User: The target is a bacterial 3-demethylubiquinone-9 3-methyltransferase: MLTVEFTVLGISCLGLNGGPAFQPSEAFSFQVATEDQAETDRYWNAIVGNGGQESACGWCKDRWGVSWQITPIALTRAYTSPDRAAASRAFQAMMTMKKIDVAAIEAAVRGVG

The starting design is a 69-residue minibinder: MEITIEVEDERIEGIDYYFIAVTLEDDKGHKLTALLYIEKWRVKSRRALERTVEDIVELSLEHFEWFFN

Co-folded model of the target and the binder:
């Protein structure tokens, strides 16, 4: 997985969820990759359930206001897929989510959505 | 613990940034990436850039410990 691809996804989601007005000086975040829905749920709840706030497209903020993206590998695989139509469907599905629903991403990739 | 640091020049909507990515991975497969975009004009020397990277690494190590342990 290329650093550039993470950056593009992170930038898009920050703009979409109306994260802090783009400060003229900086934008800081953490990203964590997850293997499956169970790990995604656990990490999401560790942040949101401990004084954090949920947001869109796999983004949330911790209790200190720091942005986190919890990114299941299924989402990363979808957006890097050579099947660009499947990638587009997965991105459209992601735009309707807060915490990423792995089954929904996988269904969107297959065209069952 | 493996630490990977990437510093790149980025231009977004006509503004020049440093993009800094710090990735931490332990031997259990836990992986955390810290990402910072900072306007180049705010980082006034190579030494300031090095300090910014060091601060991100330190913050990332603290959050890694908090989040995974």
């Amino acid at each position: 997985m290329l650093t550039v691809e993470f950056t593009v996804l992170g930038i898009s989601c920050l703009g979409l969820n109306g994260g802090p007005a783009f400060q003229p000086s900086e934008a800081f975040s953490f990203q964590v990759a997850t293997e499956d829905q169970a790990e995604t749920d656990r990490y999401w709840n560790a942040i949101v359930g401990n004084g954090g706030q949920e947001s869109a497209c796999g983004w949330c903020k911790d209790r200190w206001g720091v942005s986190w993206q919890i990114t299941p590998i299924a989402l990363t695989r979808a957006y890097t897929s050579p099947d660009r139509a499947a990638a587009s469907r997965a991105f459209q599905a992601m735009m309707t989510m807060k915490k990423i629903d792995v089954a929904a991403i996988e269904a969107a990739v297959r065209g069952v959505g | 613990m493996e630490i990977t640091i990437e510093v790149e020049d980025e231009r977004i909507e006509g503004i020049d940034y440093y993009f800094i990515a710090v990735t931490l991975e332990d031997d259990k497969g836990h992986k955390l990436t810290a990402l910072l975009y900072i306007e180049k004009w705010r980082v006034k020397s190579r030494r300031a850039l090095e300090r910014t990277v060091e601060d991100i690494v330190e913050l990332s190590l603290e959050h890694f410990e908090w989040f995974f342990n």

Where do they meet?

Model: The binder's third strand pairs with the target's backbone at A27, S29 and Q31, while its helix covers a hydrophobic patch including target F28, F30, Y43 and W68. All structures and binding changes here are computed predictions, not measurements.

User: Does mutating the binder from E to F at position 39 and R to M at position 42 strengthen binding?

Model: No, predicted binding gets weaker, so the starting design remains the current lead. Both original residues hydrogen-bond to target S25. F39 rests against target P24 instead and M42 has no stable contact, probably a poor trade for those bonds.

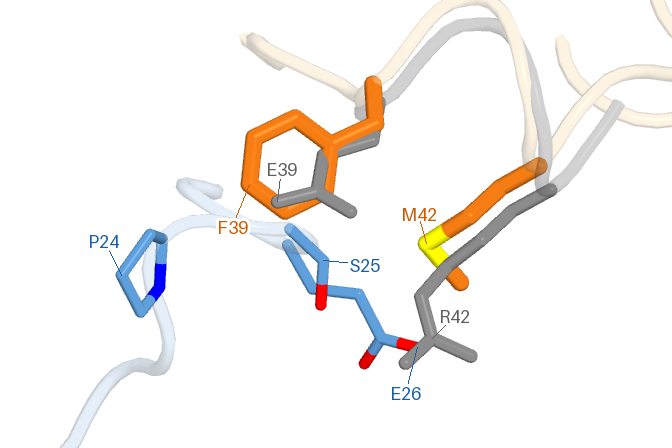
E to F at position 39 and R to M at position 42, with old side chains gray, new ones orange, and target P24, S25 and E26 blue. The close-ups each come from a single predicted structure, whose polar contacts are dashed; a bond that most other predictions lack is treated as absent in the text.

User: Is T to E at position 33 harmful or helpful?

Model: Helpful, by the prediction, and it becomes the current lead. This strand position keeps its backbone hydrogen bond to target Q31, while binder F19 and Y37 lose contact with target T7, and Y37 with target I11. The contacts don't explain the gain.

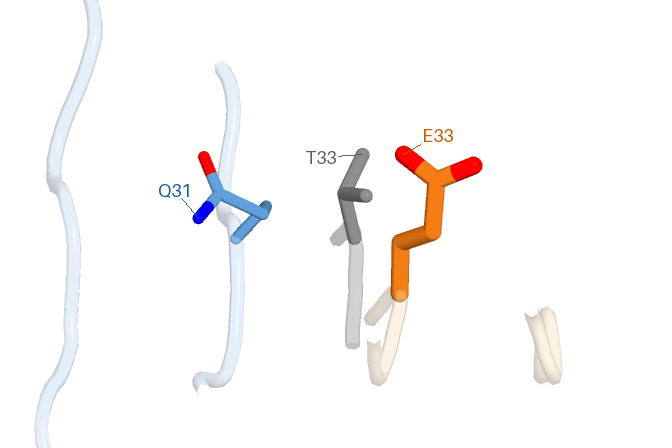
T to E at position 33, with target Q31.

User: Does S to Y at position 60 make a stronger binder than the current lead, or a weaker one?

Model: A far weaker one, as modelled. On the helix, S60 just grazes target F30, and the variant has no reliable placement. Tyrosine may be too bulky here.

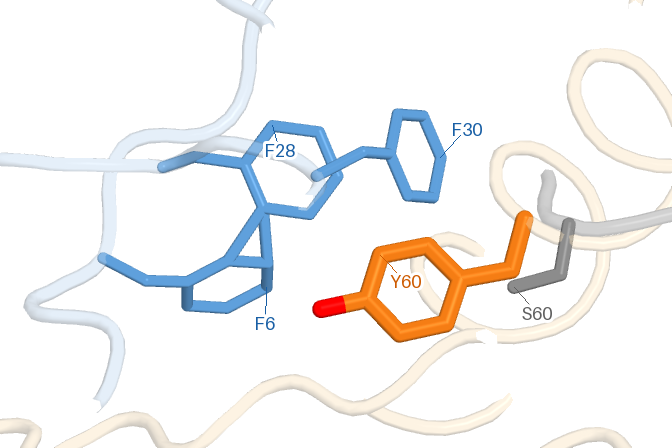
S to Y at position 60, with target F6, F28 and F30.

User: What affinity change is expected from W to M at position 41 and H to V at position 63?

Model: A predicted decrease. Loop position 41 has no lasting contact either way, and V63 still meets target F30 and W68. However, the binder shifts: its K31 gains a backbone bond to target A33, while its L32 and W66 leave target W68, which may be the cost.

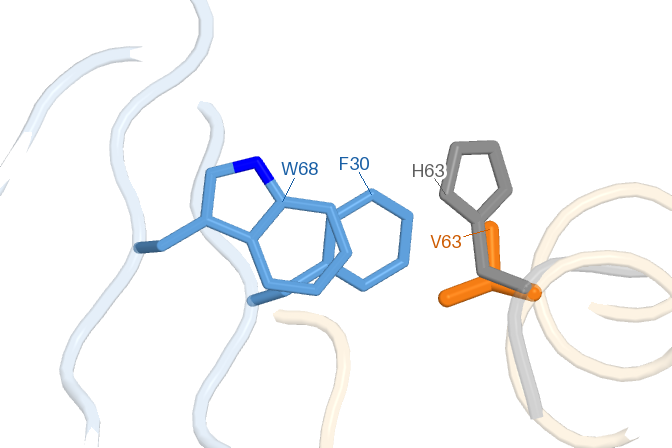
H to V at position 63, with target F30 and W68 and the old binder overlaid on the new pose.

User: How does L to S at position 36 affect binding strength?

Model: Predicted strength is essentially unaffected, and the current lead stays. The binder shifts, exchanging leucine's packing against target F28 for a hydrogen bond to the backbone of target A27. The two may roughly cancel.

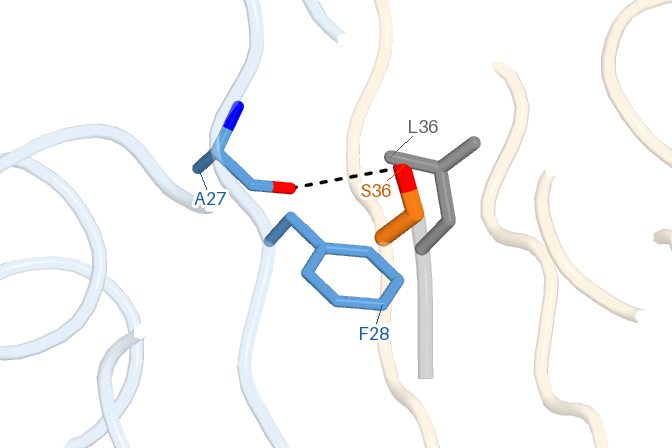
L to S at position 36, with target A27 and F28.

User: Do S to M at position 60 and H to W at position 63 strengthen binding?

Model: No, predicted binding gets much weaker, with no dependable pose. Both helix positions originally face target F30, so two larger side chains may crowd it.

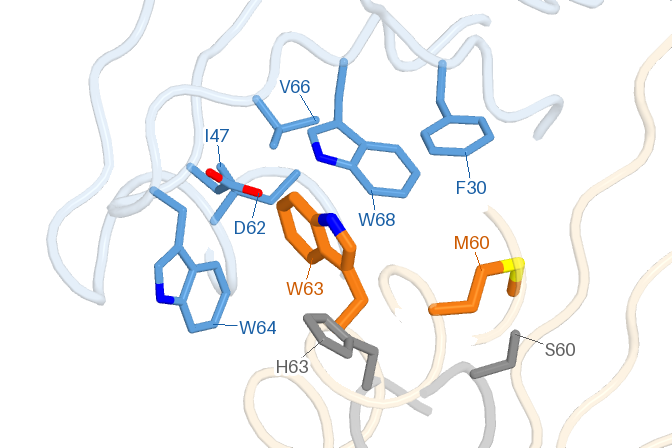
H to W at position 63 and S to M at position 60, with target F30, W64 and W68.

User: Are R to W at position 42 and F to Q at position 67 harmful or helpful?

Model: Very harmful, the prediction suggests, leaving the placement uncertain. Binder R42 has no stable contact in the current lead, but F67 nestles among target V32, Y43, I47 and W68. Polar glutamine probably suits that patch poorly, though neither mutation is tested alone.

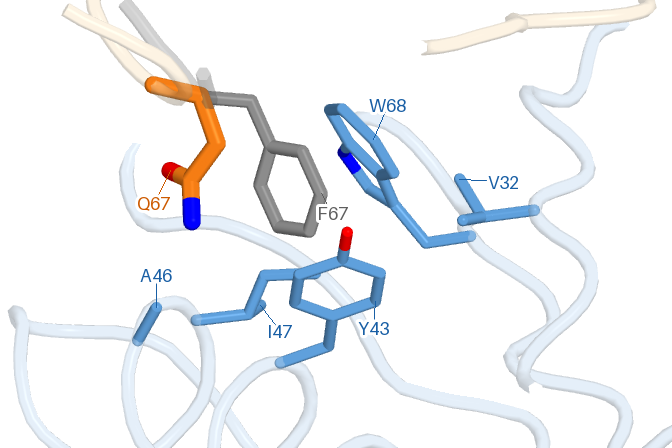
F to Q at position 67, overlaid on the earlier design's pose, with target V32, Y43, I47 and W68.

User: Is the binder stronger or weaker with A to M at position 34, L to P at position 35 and R to V at position 42?

Model: Far weaker in the prediction, with no convincing pose. Binder A34 fits against target F28 and F30, and L35 pairs with target S29. Methionine may not fit, and proline lacks the backbone NH used in strand pairing.

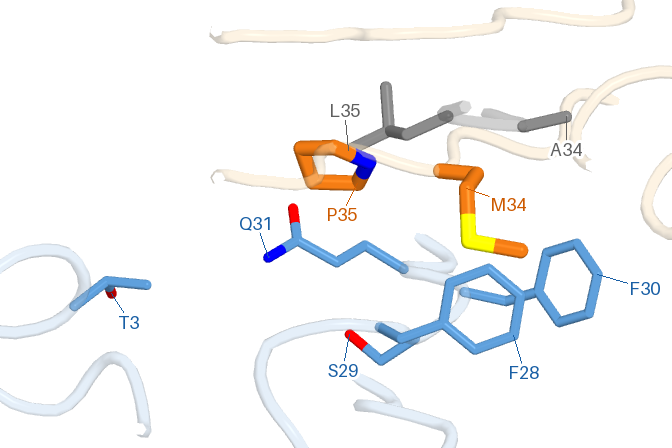
L to P at position 35 and A to M at position 34, with target F28, S29 and F30.

User: What affinity change is expected from H to Y at position 30, L to Y at position 32 and L to M at position 36?

Model: A large predicted decrease, without a trustworthy pose. Along the binder strand, H30 brushes target Y43, L32 lies against target F30 and W68, and L36 against target F28. Tyrosine might overfill position 32, but the effects can't be separated.

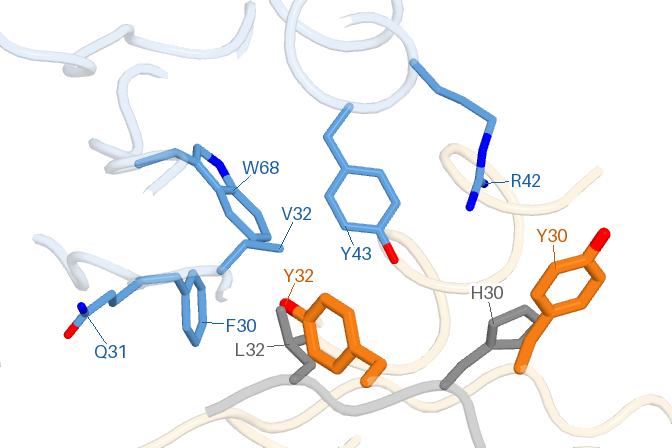
L to Y at position 32 and H to Y at position 30, with target F30, Y43 and W68.

User: What is the impact of A to M at position 34, R to M at position 42 and F to I at position 67?

Model: Computed binding strength falls sharply, and no clear pose emerges. Crowding of target F28 and F30 by M34 is again plausible, although the other mutations may contribute.

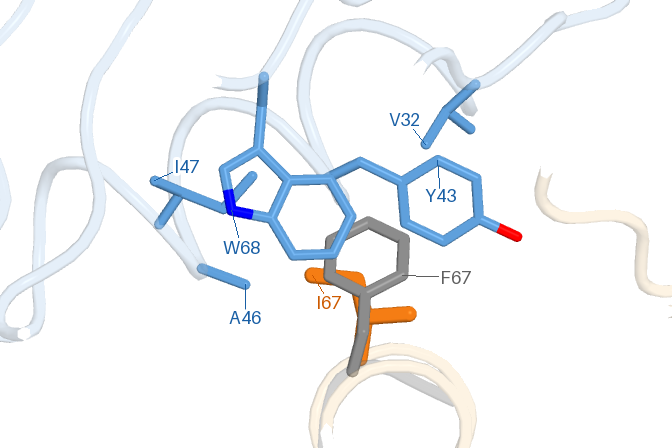
F to I at position 67, with target V32, Y43, I47 and W68.

User: Do R to K at position 42 and H to R at position 63 strengthen binding?

Model: Yes, predicted binding strengthens, making this the current lead. Where R42 had no stable contact, K42 hydrogen-bonds to target S25 and forms a salt bridge with target E26. R63 keeps histidine's contacts with target F30 and W68, adding target W64 and a salt bridge to target D62. Arginine's long stem and charged tip seem suited to aromatics bordered by an acid, though either mutation could drive the gain.

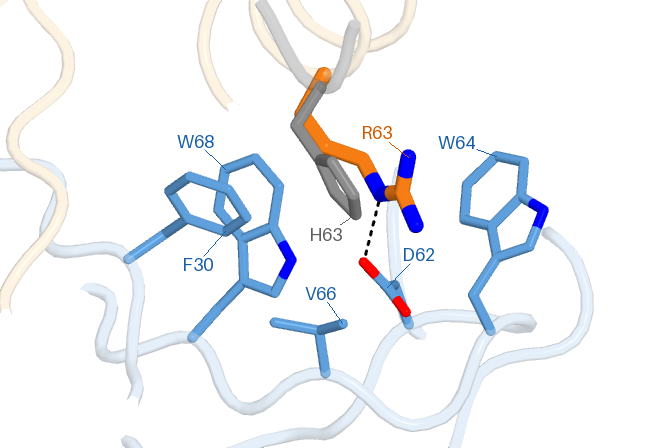
H to R at position 63, with target F30, D62, W64 and W68.

User: Are I to H at position 38, K to R at position 42 and F to V at position 67 harmful or helpful?

Model: Helpful, as modelled, so all three enter the current lead. Binder positions 38, 39 and 42 lose their hold on the target loop at S25 and E26. V67 retains target Y43, I47 and W68, while binder F68 takes over target V32. The smaller valine may let the helix settle better, but its effect isn't isolated.

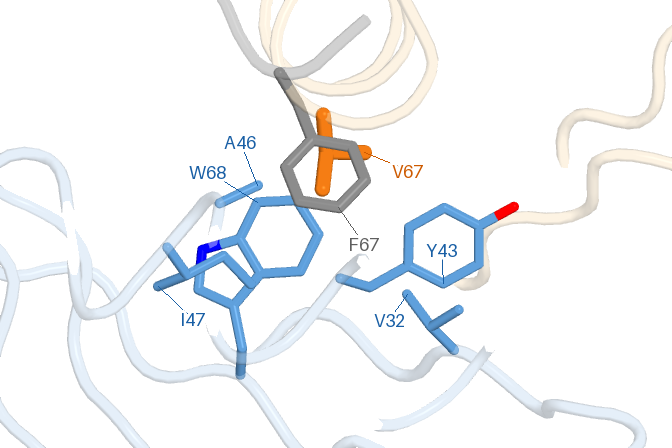
F to V at position 67, with target V32, Y43, I47 and W68.

User: Do A to L at position 34 and F to Y at position 68 give a stronger or weaker binder?

Model: A much weaker one is predicted, with no reliable placement. Leucine may crowd target F28 and F30, and tyrosine adds a hydroxyl where F68 meets target V32 and Y43.

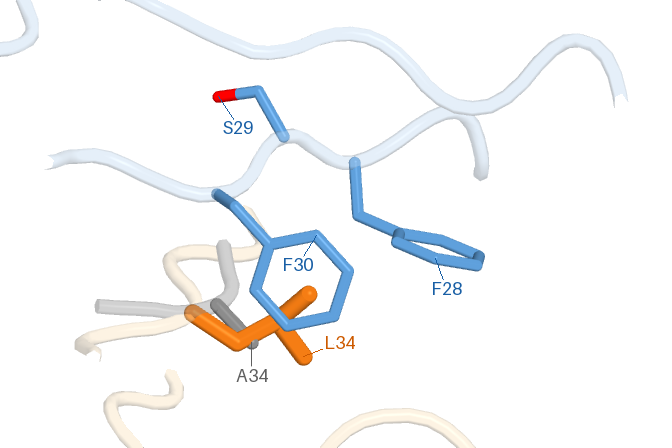
A to L at position 34, with target F28, S29 and F30.

User: What affinity change is expected from E to I at position 13 and L to R at position 32?

Model: A steep predicted decrease, with the pose unresolved. Loop residue E13 only skims target A21 and F22, so the likelier cause is placing a charge where L32 meets target F30 and W68.

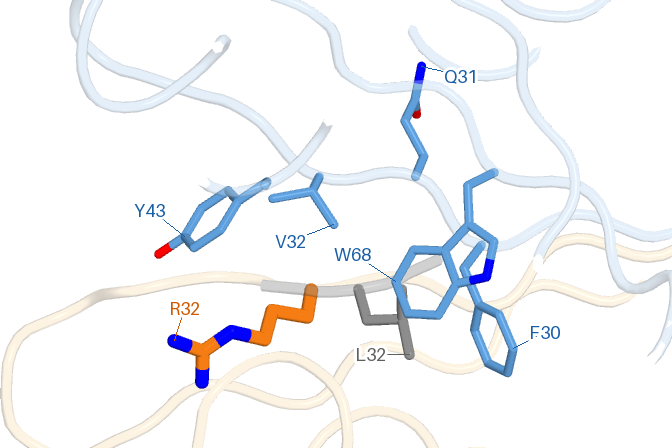
L to R at position 32, with target F30, Y43 and W68.

User: How is binding affected by A to F at position 21, E to I at position 33 and A to H at position 34?

Model: Modelled strength drops greatly, with no credible pose. Binder A21 has no stable target contact, and E33 bonds to target Q31 through its backbone. Suspicion again falls on enlarging A34 against target F28 and F30, though F21 could disturb the binder's fold.

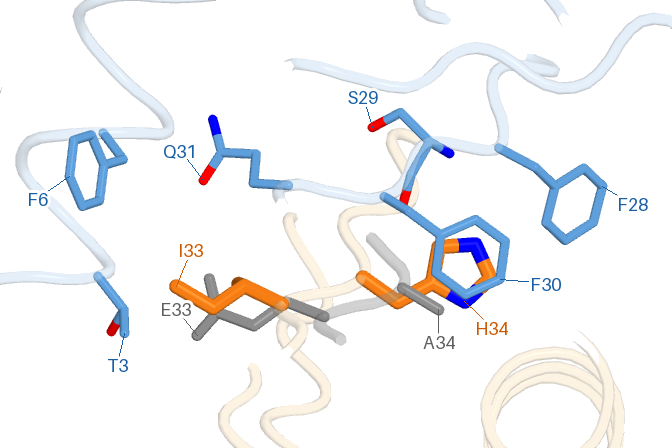
A to H at position 34 and E to I at position 33, with target F28, F30 and Q31.

User: Do E to D at position 13 and T to I at position 52 strengthen binding?

Model: No, predicted binding stays about the same, and the current lead stands. Neither new residue engages the target steadily. Binder E39 regains its backbone bond to target S25 without evident benefit.

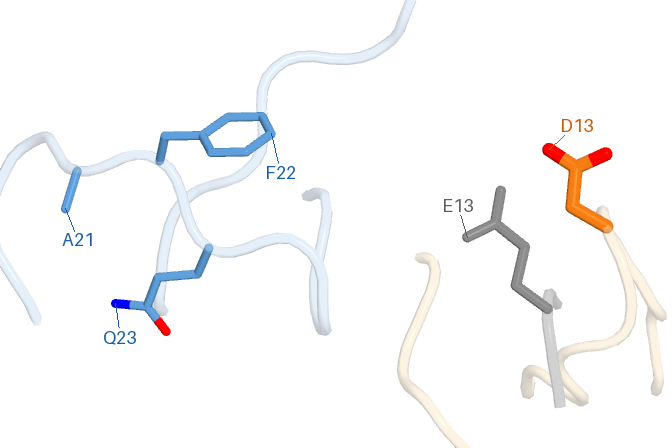
E to D at position 13, with target A21, F22 and Q23.

User: Are F to R at position 19, L to S at position 32 and L to I at position 35 harmful or helpful?

Model: Very harmful, by the prediction. Position 19 has no lasting contact either way, and I35 keeps the backbone bond to target S29 but loses target F6. S32 gives up target F30 and W68, only grazing target Q31 and V32, and binder W66 also leaves W68. Uncovering those aromatics plausibly explains much of the loss.

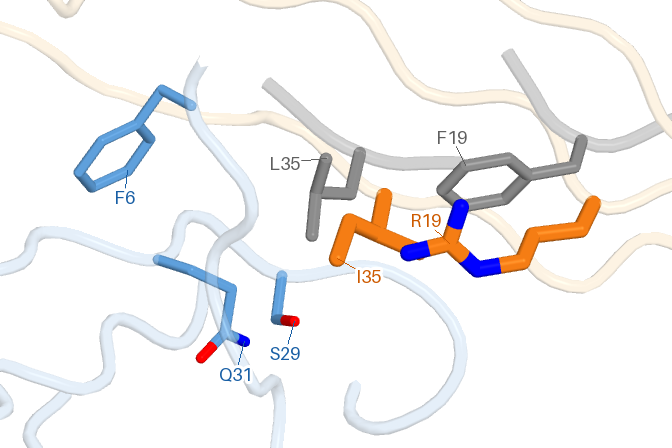
L to I at position 35 and F to R at position 19, with target F6, S29 and Q31.

User: Which design is best overall, and what does this target want?

Model: The best is the current lead: MEITIEVEDERIEGIDYYFIAVTLEDDKGHKLEALLYHEKWRVKSRRALERTVEDIVELSLERFEWVFN

It carries T to E at position 33, I to H at position 38, H to R at position 63 and F to V at position 67. Its interface is confidently modelled, and its predicted binding is far better than the starting design's.

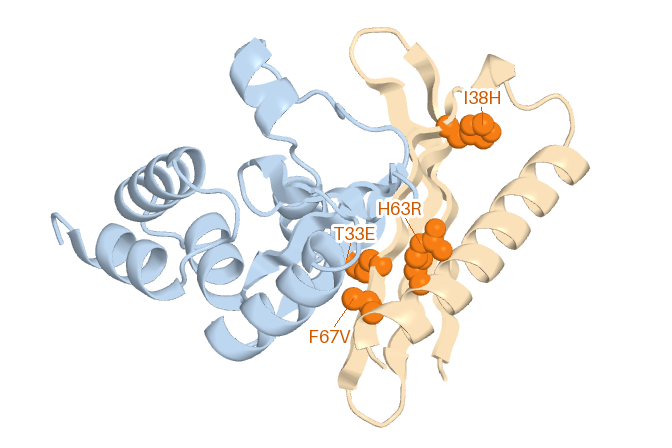
The final complex, with the target pale blue, the binder pale orange and side chains that differ from the start as orange spheres.

The predictions favor a binder strand whose positions 33, 35 and 37 pair with target Q31, S29 and A27. Glutamate is preferred to threonine at 33, while leucine at 32 and a small alanine at 34 appear to suit the target's aromatic face. On the helix, they favor a small residue at 60, arginine at 63 reaching target D62, and hydrophobic W66, V67 and F68 covering target V32, Y43, I47, W64 and W68. Contacts with target S25 and E26 seem dispensable in this final arrangement.

They disfavor bulk at binder positions 34 and 60, proline at 35, tyrosine, arginine or serine at 32, valine or tryptophan at 63, and glutamine at 67, although most of that evidence comes from combined mutations.